A helical tyrosine, flanked by an aspartate and a leucine and methionine from a nearby loop, marked this site on a MarR family transcriptional regulator from Halobacteriales. The binder was a nanobody, numbered sequentially here rather than by an antibody scheme. All structures and effects on binding came from computation, not experiment.

Target: MSANSKRSDWDSVESLDWMLSVDDRLLTYFGKHGPGLCPEAAGMLGLHVSFAEKRCETLCDHGFLRKCNTRYHLTDIGQQYLDTDE

Starting nanobody: QVQLVESGGGLVQAGGSLRLSCAASGSISRVLAMGWYRQAPGKQRELVAAIDINGIKKYADSVKGRFTISRDNAKNTVYLQMNSLKPGDTAVYYCNLKKISSSGRVNYWGQGTQVTVSS

Folding the sequences together gives this model.
């Protein structure tokens, strides 16, 4: 038995088992560059466009991004996630 | 580095109430969730309650209806209101903070605060 079983239980309870490290990279991108198209973010981050699109939609489903027209915007929650310590 | 400062533990009679507080400071960007775990002697640490960045709350079955987690974002503080306490709630309660770092998901733990419920 490994740390994976305990991590799985923790992630399930926290509803956080969905988040990938690439999601942090996408949120950081939109925080730095403002609202934008997912293919632009994918190009800058070296990601396949179809994969990046799925992650951006997942981030919308969890309330970190919203899609307006064809551009992704940080929500208040997305901005709160990124806010730096002062 | 994240510091978690817990308070509010103590000795209480069965049926009584306590309110735990946990204030987070330090590198507190990218925080996904905060919560409370407890550990009684000879037992594994177990989740009591957690609240994520979206305000979604989770509770262990054994505390549902008696315990309430809440958060003050301006103070980076979470609270655990514990009502109708039972001797089985006796444990060390640990604050937990989950965030994203360059190495993935990381957890920070407080030092723990003792809650003792006498019959």
């Amino acid at each position: 038995m490994s740390a994976n079983s305990k991590r799985s239980d923790w992630d399930s309870v926290e509803s956080l088992d969905w988040m990938l490290s690439v999601d942090d990279r996408l949120l950081t991108y939109f925080g730095k560059h403002g609202p934008g198209l997912c293919p632009e973010a994918a190009g800058m981050l070296g990601l396949h466009v179809s994969f990046a699109e799925k992650r951006c939609e997942t981030l919308c489903d969890h309330g970190f991004l919203r899609k307006c027209n064809t551009r992704y915007h940080l929500t208040d929650i997305g901005q709160q996630y990124l806010d730096t310590d002062e | 580095q994240v510091q978690l400062v817990e308070s509010g533990g103590g000795l209480v009679q069965a049926g009584g109430s306590l309110r735990l507080s946990c204030a987070a400071s330090g590198s507190i960007s990218r925080v996904l969730a905060m919560g409370w775990y407890r550990q009684a002697p000879g037992k594994q640490r177990e989740l009591v309650a957690a609240i994520d960045i979206n305000g979604i709350k989770k509770y262990a079955d054994s505390v549902k209806g008696r315990f309430t987690i809440s958060r003050d974002n301006a103070k980076n503080t979470v609270y655990l209101q514990m009502n109708s306490l039972k001797p089985g709630d006796t444990a060390v309660y640990y604050c937990n903070l989950k965030k994203i770092s360059s190495s993935g998901r990381v957890n920070y733990w407080g030092q723990g605060t003792q809650v003792t419920v006498s019959s």

At the start, the binder's Arg30 (CDR1) formed a salt bridge with target Asp24 and hydrogen-bonded to Thr28. Binder residues Leu32, Ile53 and Ile100 gathered around target Tyr81, while binder Arg105 hydrogen-bonded to the loop's backbone. Each candidate was built on the best design so far, called the template. Mutated positions are always the binder's, and the residues they contact are the target's.

## Candidate 1: N107D

Predicted affinity for the N107D variant went up. In CDR3, Asn107 had only grazed target Trp10, whereas the aspartate packed against it. The closer fit or the added negative charge may have helped. This became the template.

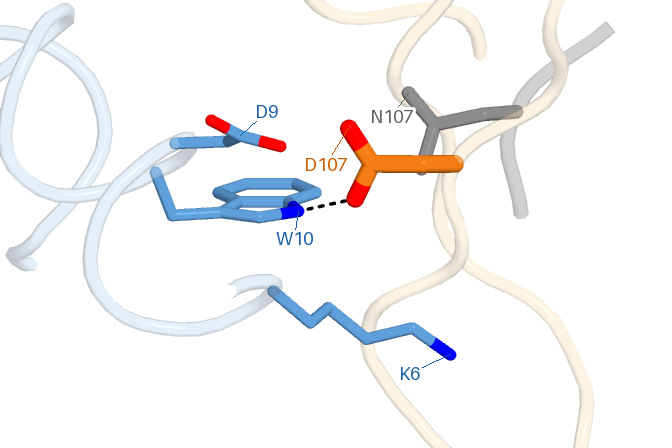
N107D near target Lys6, Asp9 and Trp10, with the old side chain gray, the new one orange and target residues blue. The close-ups each come from a single predicted structure, whose polar contacts are dashed; the text counts only contacts that most of the models share.

## Candidate 2: S29H, R105Y

S29H with R105Y appeared highly detrimental to predicted binding. His29 gained packing on target Thr84. Tyr105 still hydrogen-bonded to the loop backbone, but gave up the arginine's contacts with Leu16 and Trp10. The pose shifted, and neither mutation could be blamed alone.

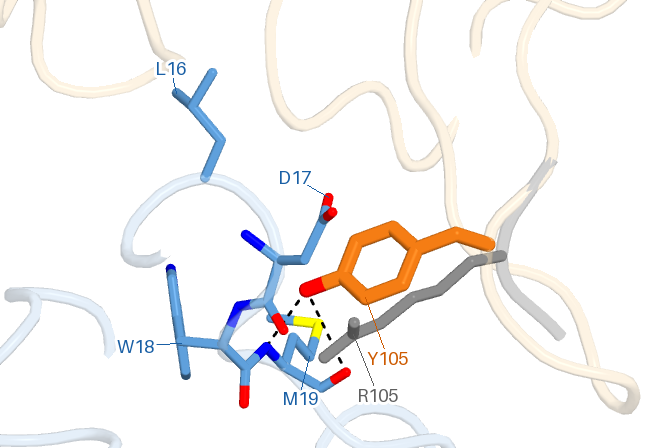
R105Y by target Leu16, Asp17, Trp18 and Met19, with the old binder laid onto the new pose.

## Candidate 3: I28L, N54R, I100M

The I28L/N54R/I100M variant was predicted to bind more avidly than the template. In CDR2, Arg54 traded a hydrogen bond to the target's His62 backbone for one to Ser15, and packed on His62 and Ile77. Met100 kept the isoleucine's partners, Met19, Asp24 and Tyr81, while position 28 had no lasting contact either way. Arginine's longer reach was a plausible contributor, and all three mutations were carried forward.

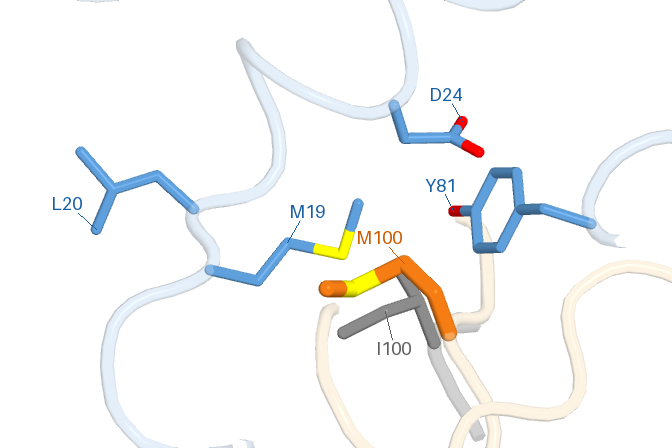
I100M among target Met19, Leu20, Asp24 and Tyr81.

## Candidate 4: V31P, L32G, A50I

V31P, L32G and A50I were flagged for a large predicted affinity loss. Leu32 had packed on target Leu16, Met19 and Tyr81, and glycine had no side chain to fill that space. Pro31 stayed marginal, Ile50 gained packing on Val13, and the pose moved. Emptying the hydrophobic patch probably hurt, though proline could also have strained CDR1.

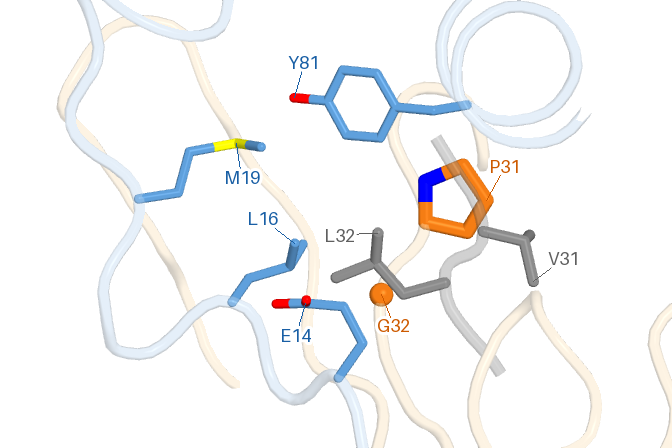
L32G and V31P near target Glu14, Leu16, Met19 and Tyr81.

## Candidate 5: R30Q, D52N, K58H

Predicted affinity for R30Q/D52N/K58H fell sharply. The complex could not be modelled reliably, so the new contacts were unknown. In the template, Asp52 had hydrogen-bonded to target Ser15 and Lys58 had packed on Ser12. Neutral glutamine could not replace Arg30's salt bridge to Asp24, making it a reasonable suspect.

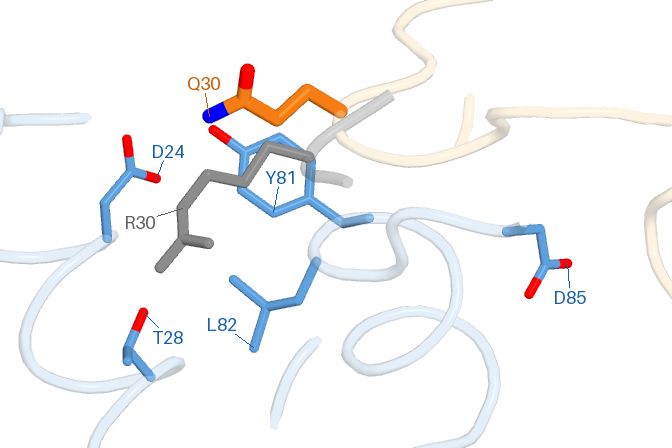
R30Q with target Asp24, Thr28 and Tyr81.

## Candidate 6: L32W

L32W alone appeared severely detrimental to modelled binding. Tryptophan still packed on target Met19 and Tyr81, but met Leu16 through a backbone hydrogen bond instead of packing. The pose shifted, and framework contacts with target Asp9 and Ser12 disappeared. The patch seemed to fit leucine better than a bulky ring.

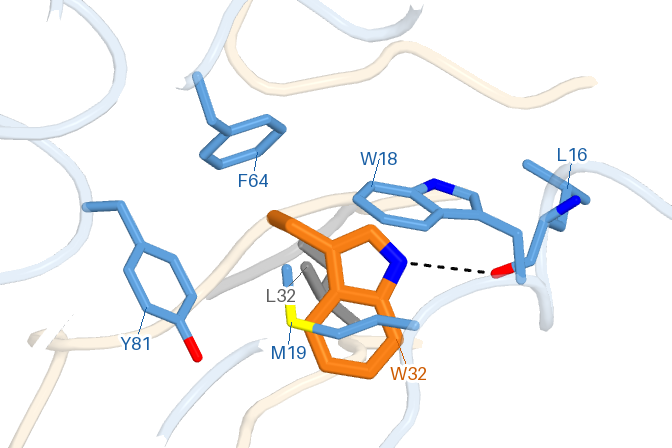
L32W among target Leu16, Met19, Phe64 and Tyr81.

## Candidate 7: L32Y, R105T

The L32Y/R105T variant was expected to bind far less avidly than the template. Tyr32 kept only Tyr81 of leucine's three partners, and Thr105 held none of the arginine's contacts. The binder repositioned, with its grip on the target's Leu16 to Met19 stretch apparently loosened from both CDR1 and CDR3.

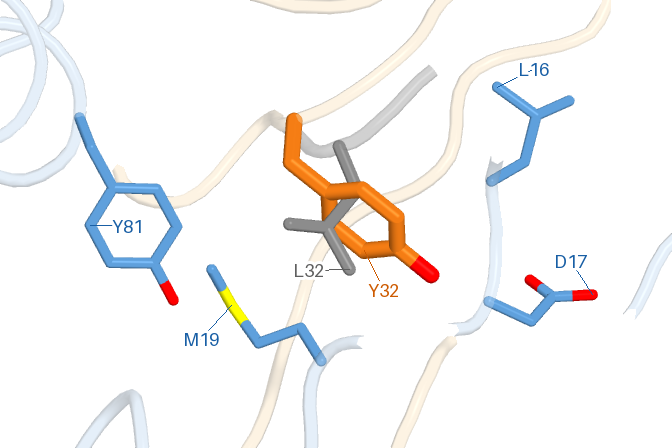
L32Y near target Leu16, Asp17, Met19 and Tyr81.

## Candidate 8: R30G, K98R

R30G with K98R drew a flag for a steep predicted drop in affinity. Gly30 preserved the backbone-to-backbone hydrogen bond with target Tyr81 but lost every side-chain contact. In a shifted pose, Arg98 exchanged lysine's packing on Trp10 and Leu16 for a salt bridge with Glu14. The backbone bond seemed insufficient without Arg30's side chain.

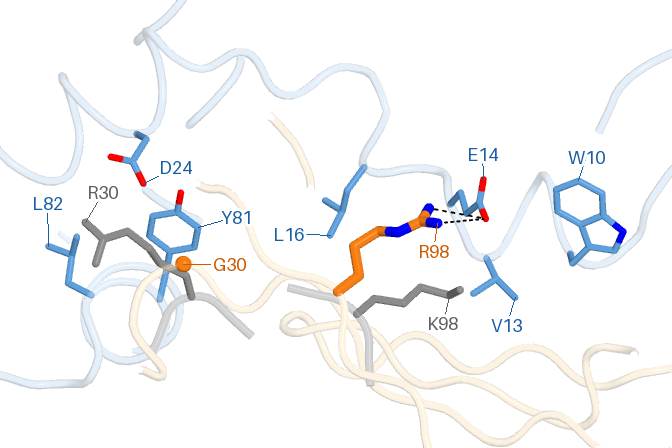
R30G and K98R with target Trp10, Glu14, Leu16, Asp24 and Tyr81.

## Candidate 9: A33V, A50S

Predicted affinity for A33V/A50S stayed about the same. Val33 kept alanine's packing on target Leu16 and added Val13, while Ser50 lost a faint Val13 contact. Binder Asp52 swapped its Ser15 hydrogen bond for packing on Leu16. Gains and losses may have cancelled, and the template was retained.

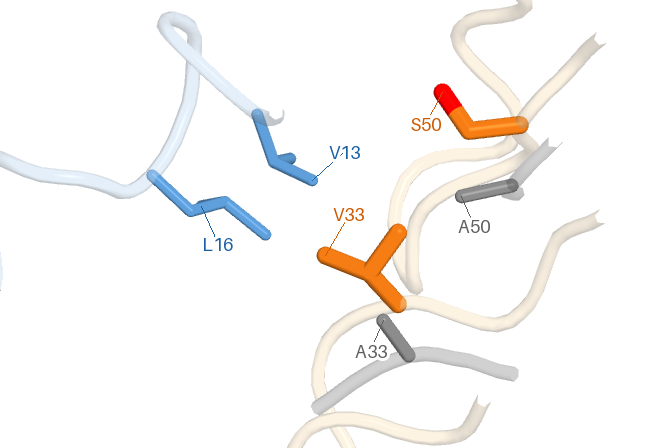
A33V and A50S beside target Val13 and Leu16.

## Candidate 10: L32F, A33S, D107R

L32F, A33S and D107R together appeared very damaging to predicted binding. Phe32 packed on target Leu16 and Asp17, leaving Met19 and Tyr81, and Ser33 lost Leu16. Arg107 reversed a charge but, like the aspartate in this template, only brushed Trp10. Another aromatic had failed to reproduce leucine's packing, though it was not the only possible cause.

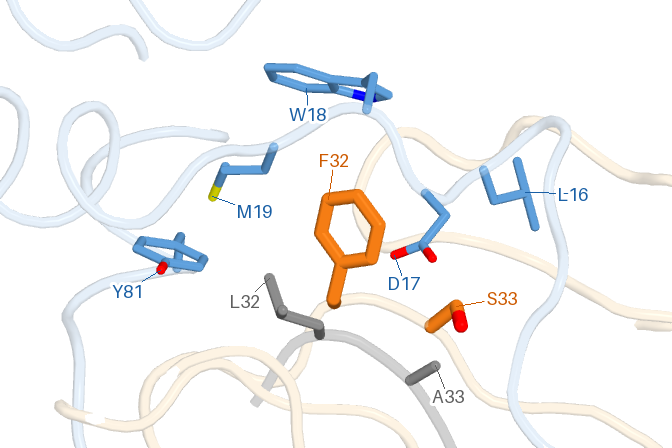
L32F and A33S near target Leu16, Asp17, Met19 and Tyr81.

## Candidate 11: I53V, R54S, R105G

The I53V/R54S/R105G variant was predicted to bind much more weakly than the template. Val53 kept target Phe64 and Ile77 but no longer reached Gln80 or Tyr81. Ser54 merely skimmed Ile77, Gly105 had no stable contact, and the pose moved. Shortening three interface side chains at once probably removed too much contact surface.

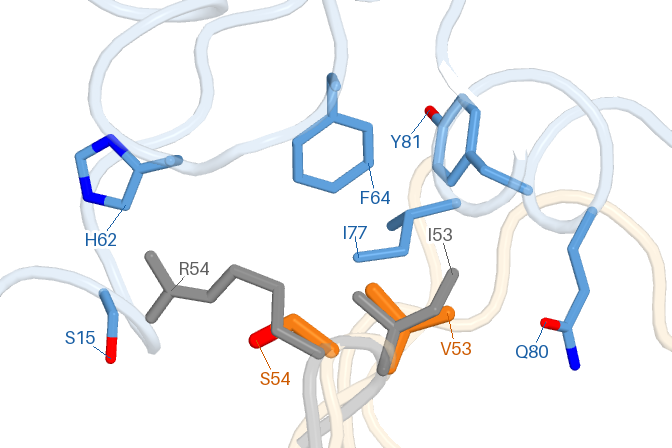
I53V and R54S with target Ser15, His62, Phe64, Ile77, Gln80 and Tyr81.

## Candidate 12: K98R, R105I

K98R with R105I was flagged for a predicted affinity gain. Arg98 left target Trp10 and Leu16 and formed a salt bridge with Asp17. Ile105 packed on Asp17, without the arginine's backbone hydrogen bonds. As the pose shifted, binder Asp52 and Arg54 gained packing on Leu16, and Met100 on Leu20.

These gains apparently outweighed the losses, which included the framework contacts with target Asp9 and Ser12. Arg98 had paired with Glu14 in candidate 8, so its role seemed to depend on context. Both mutations entered the template.

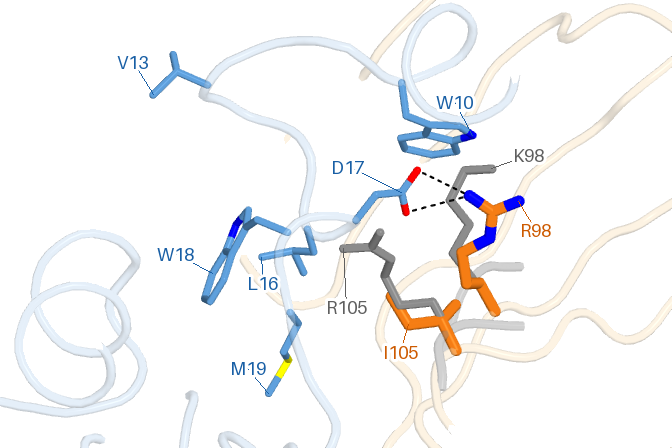
R105I and K98R near target Trp10, Leu16, Asp17 and Met19.

## Candidate 13: R30A, S101V

Predicted affinity for R30A/S101V plunged, and no dependable pose emerged. Ser101 had only grazed target Ser21, whereas Arg30 had engaged Asp24, Thr28 and Tyr81. Truncating the arginine was the likelier cause.

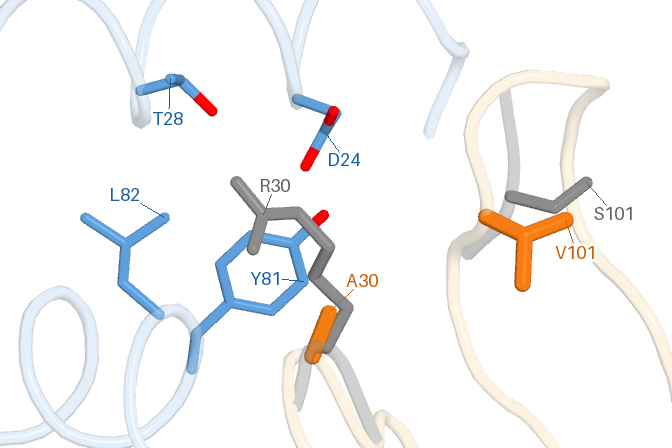
R30A and S101V laid onto the template's pose, with target Asp24, Thr28, Tyr81 and Leu82.

## Candidate 14: S101I, S102E, I105Q

S101I, S102E and I105Q appeared inconsequential for predicted binding. Positions 101 and 102 hardly touched target Ser21 before or after, which probably explained their tolerance. Gln105 replaced packing on Asp17 with hydrogen bonds to the Leu16 and Met19 backbone. The template stayed unchanged.

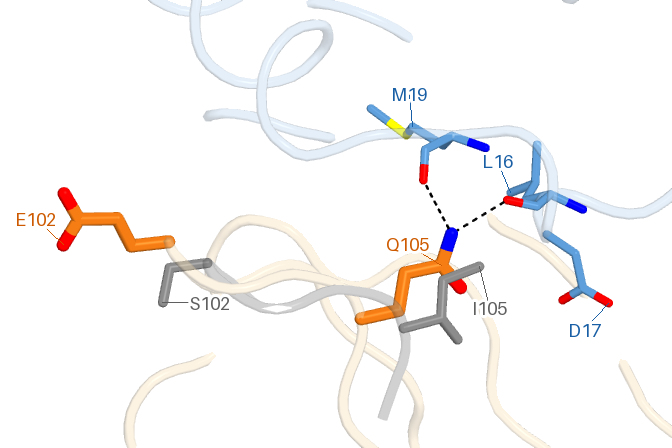
I105Q and S102E with target Leu16, Asp17 and Met19.

## Candidate 15: R30Y, V31I, I53V

The R30Y/V31I/I53V variant was expected to bind far less tightly than the template, and its placement was uncertain. Val31 had been peripheral, but Arg30 and Ile53 had both packed on target Tyr81. Losing the charge at 30 and shortening 53 could each have contributed.

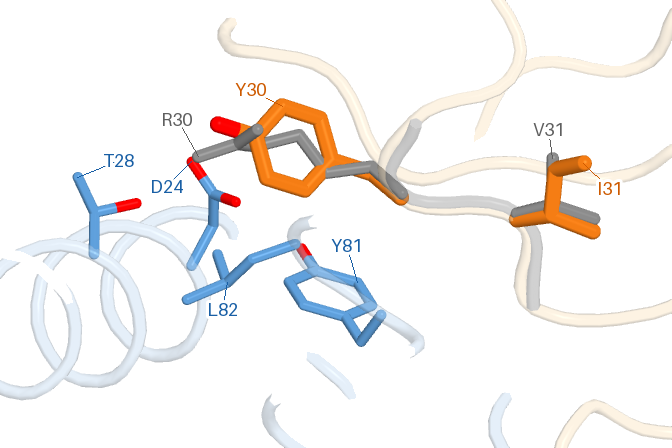
R30Y and V31I laid onto the template's pose, near target Asp24, Thr28, Tyr81 and Leu82.

## Candidate 16: S29G, D52E, I53S

S29G, D52E and I53S were flagged for a major predicted affinity loss, again without a trustworthy pose. Ser29 had made only light contact, and Asp52 had packed on target Leu16. A small, polar serine seemed a poor substitute for Ile53 against Phe64, Ile77, Gln80 and Tyr81, although it was not tested alone.

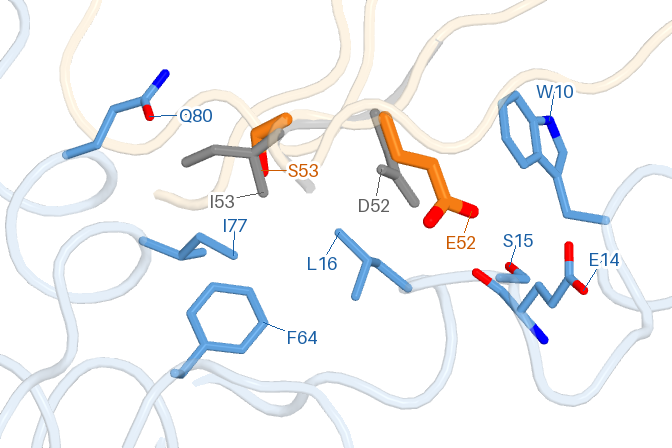
I53S and D52E laid onto the template's pose, with target Leu16, Phe64, Ile77 and Gln80.

## Candidate 17: R54N

Predicted affinity for the R54N reversion went down. In this template, Arg54 had hydrogen-bonded to the target's Glu14 backbone and packed on Leu16. Asparagine returned to the His62 backbone instead. This single mutation supported a real contribution from arginine in the models, probably through its reach to the loop.

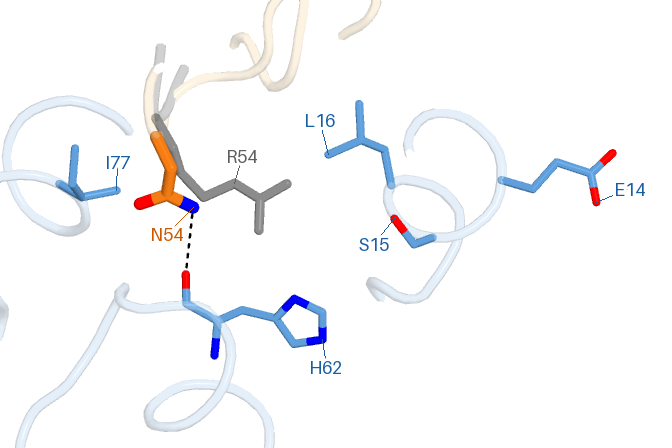
R54N among target Glu14, Ser15, Leu16, His62 and Ile77.

## Candidate 18: I105Q

I105Q by itself appeared to make little difference to computed binding. Glutamine again exchanged packing on target Asp17 for hydrogen bonds to the Leu16 and Met19 backbone, seemingly an even trade. The template kept isoleucine.

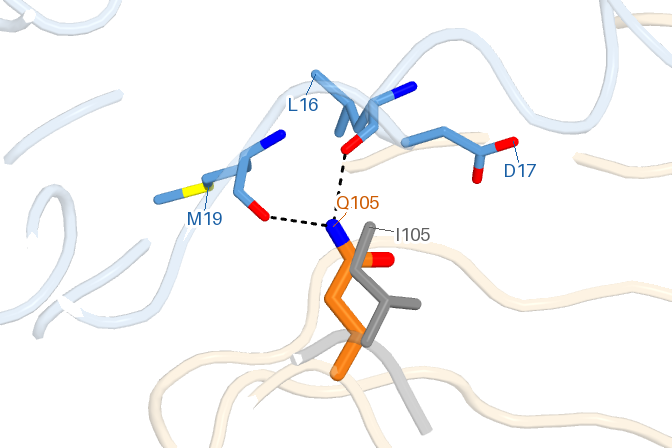
I105Q beside target Leu16, Asp17 and Met19.

## Candidate 19: R30Y, I56L, G104T

The R30Y/I56L/G104T variant was predicted to bind far less avidly than the template, and could not be placed with confidence. Ile56 had made no persistent contact, and Gly104 had just brushed target Ser21. Suspicion fell again on the lost Arg30 salt bridge, though replacing glycine might also have distorted CDR3.

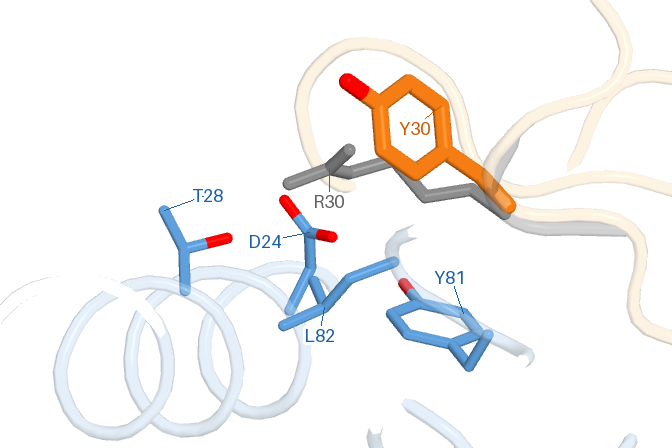
R30Y laid onto the template's pose, by target Asp24, Thr28, Tyr81 and Leu82.

## The overall best and the target's preferences

Candidate 12 was the best design, carrying I28L, N54R, K98R, I100M, R105I and N107D. Its predicted binding was far better than the starting nanobody's, and its interface was modelled with confidence.

Final nanobody: QVQLVESGGGLVQAGGSLRLSCAASGSLSRVLAMGWYRQAPGKQRELVAAIDIRGIKKYADSVKGRFTISRDNAKNTVYLQMNSLKPGDTAVYYCNLRKMSSSGIVDYWGQGTQVTVSS

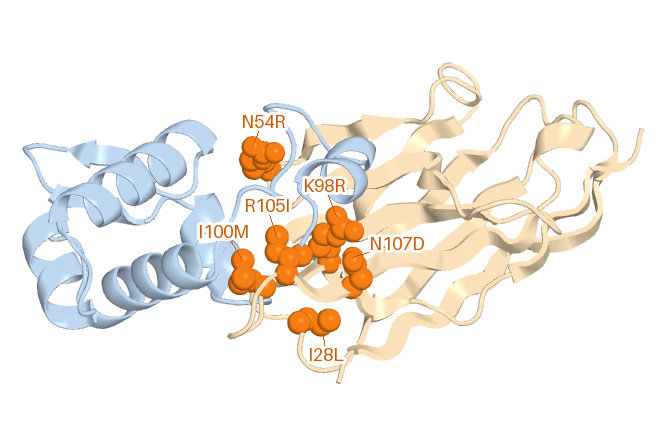
The final complex, with the target pale blue, the binder pale orange and side chains that differ from the start as orange spheres.

The predictions favored a binder that surrounded target Tyr81 with flexible or branched side chains. Arg30 supplied packing and a positive charge for Asp24, Leu32 spanned Leu16, Met19 and Tyr81, and Ile53 covered Phe64 and Ile77. Met100 filled the space by Met19, Leu20 and Tyr81, though it was never compared with isoleucine in isolation.

Along the target's loop, the models favored a long arginine at binder position 54 and, together with Ile105, an arginine at 98 paired with Asp17. Glutamine served about equally at 105, aspartate beat asparagine at 107, and positions 101 and 102 seemed permissive.

The predictions argued against replacing Arg30, putting glycine or an aromatic at 32, or shrinking Ile53. Every candidate that did so fared far worse, although only L32W was tested on its own.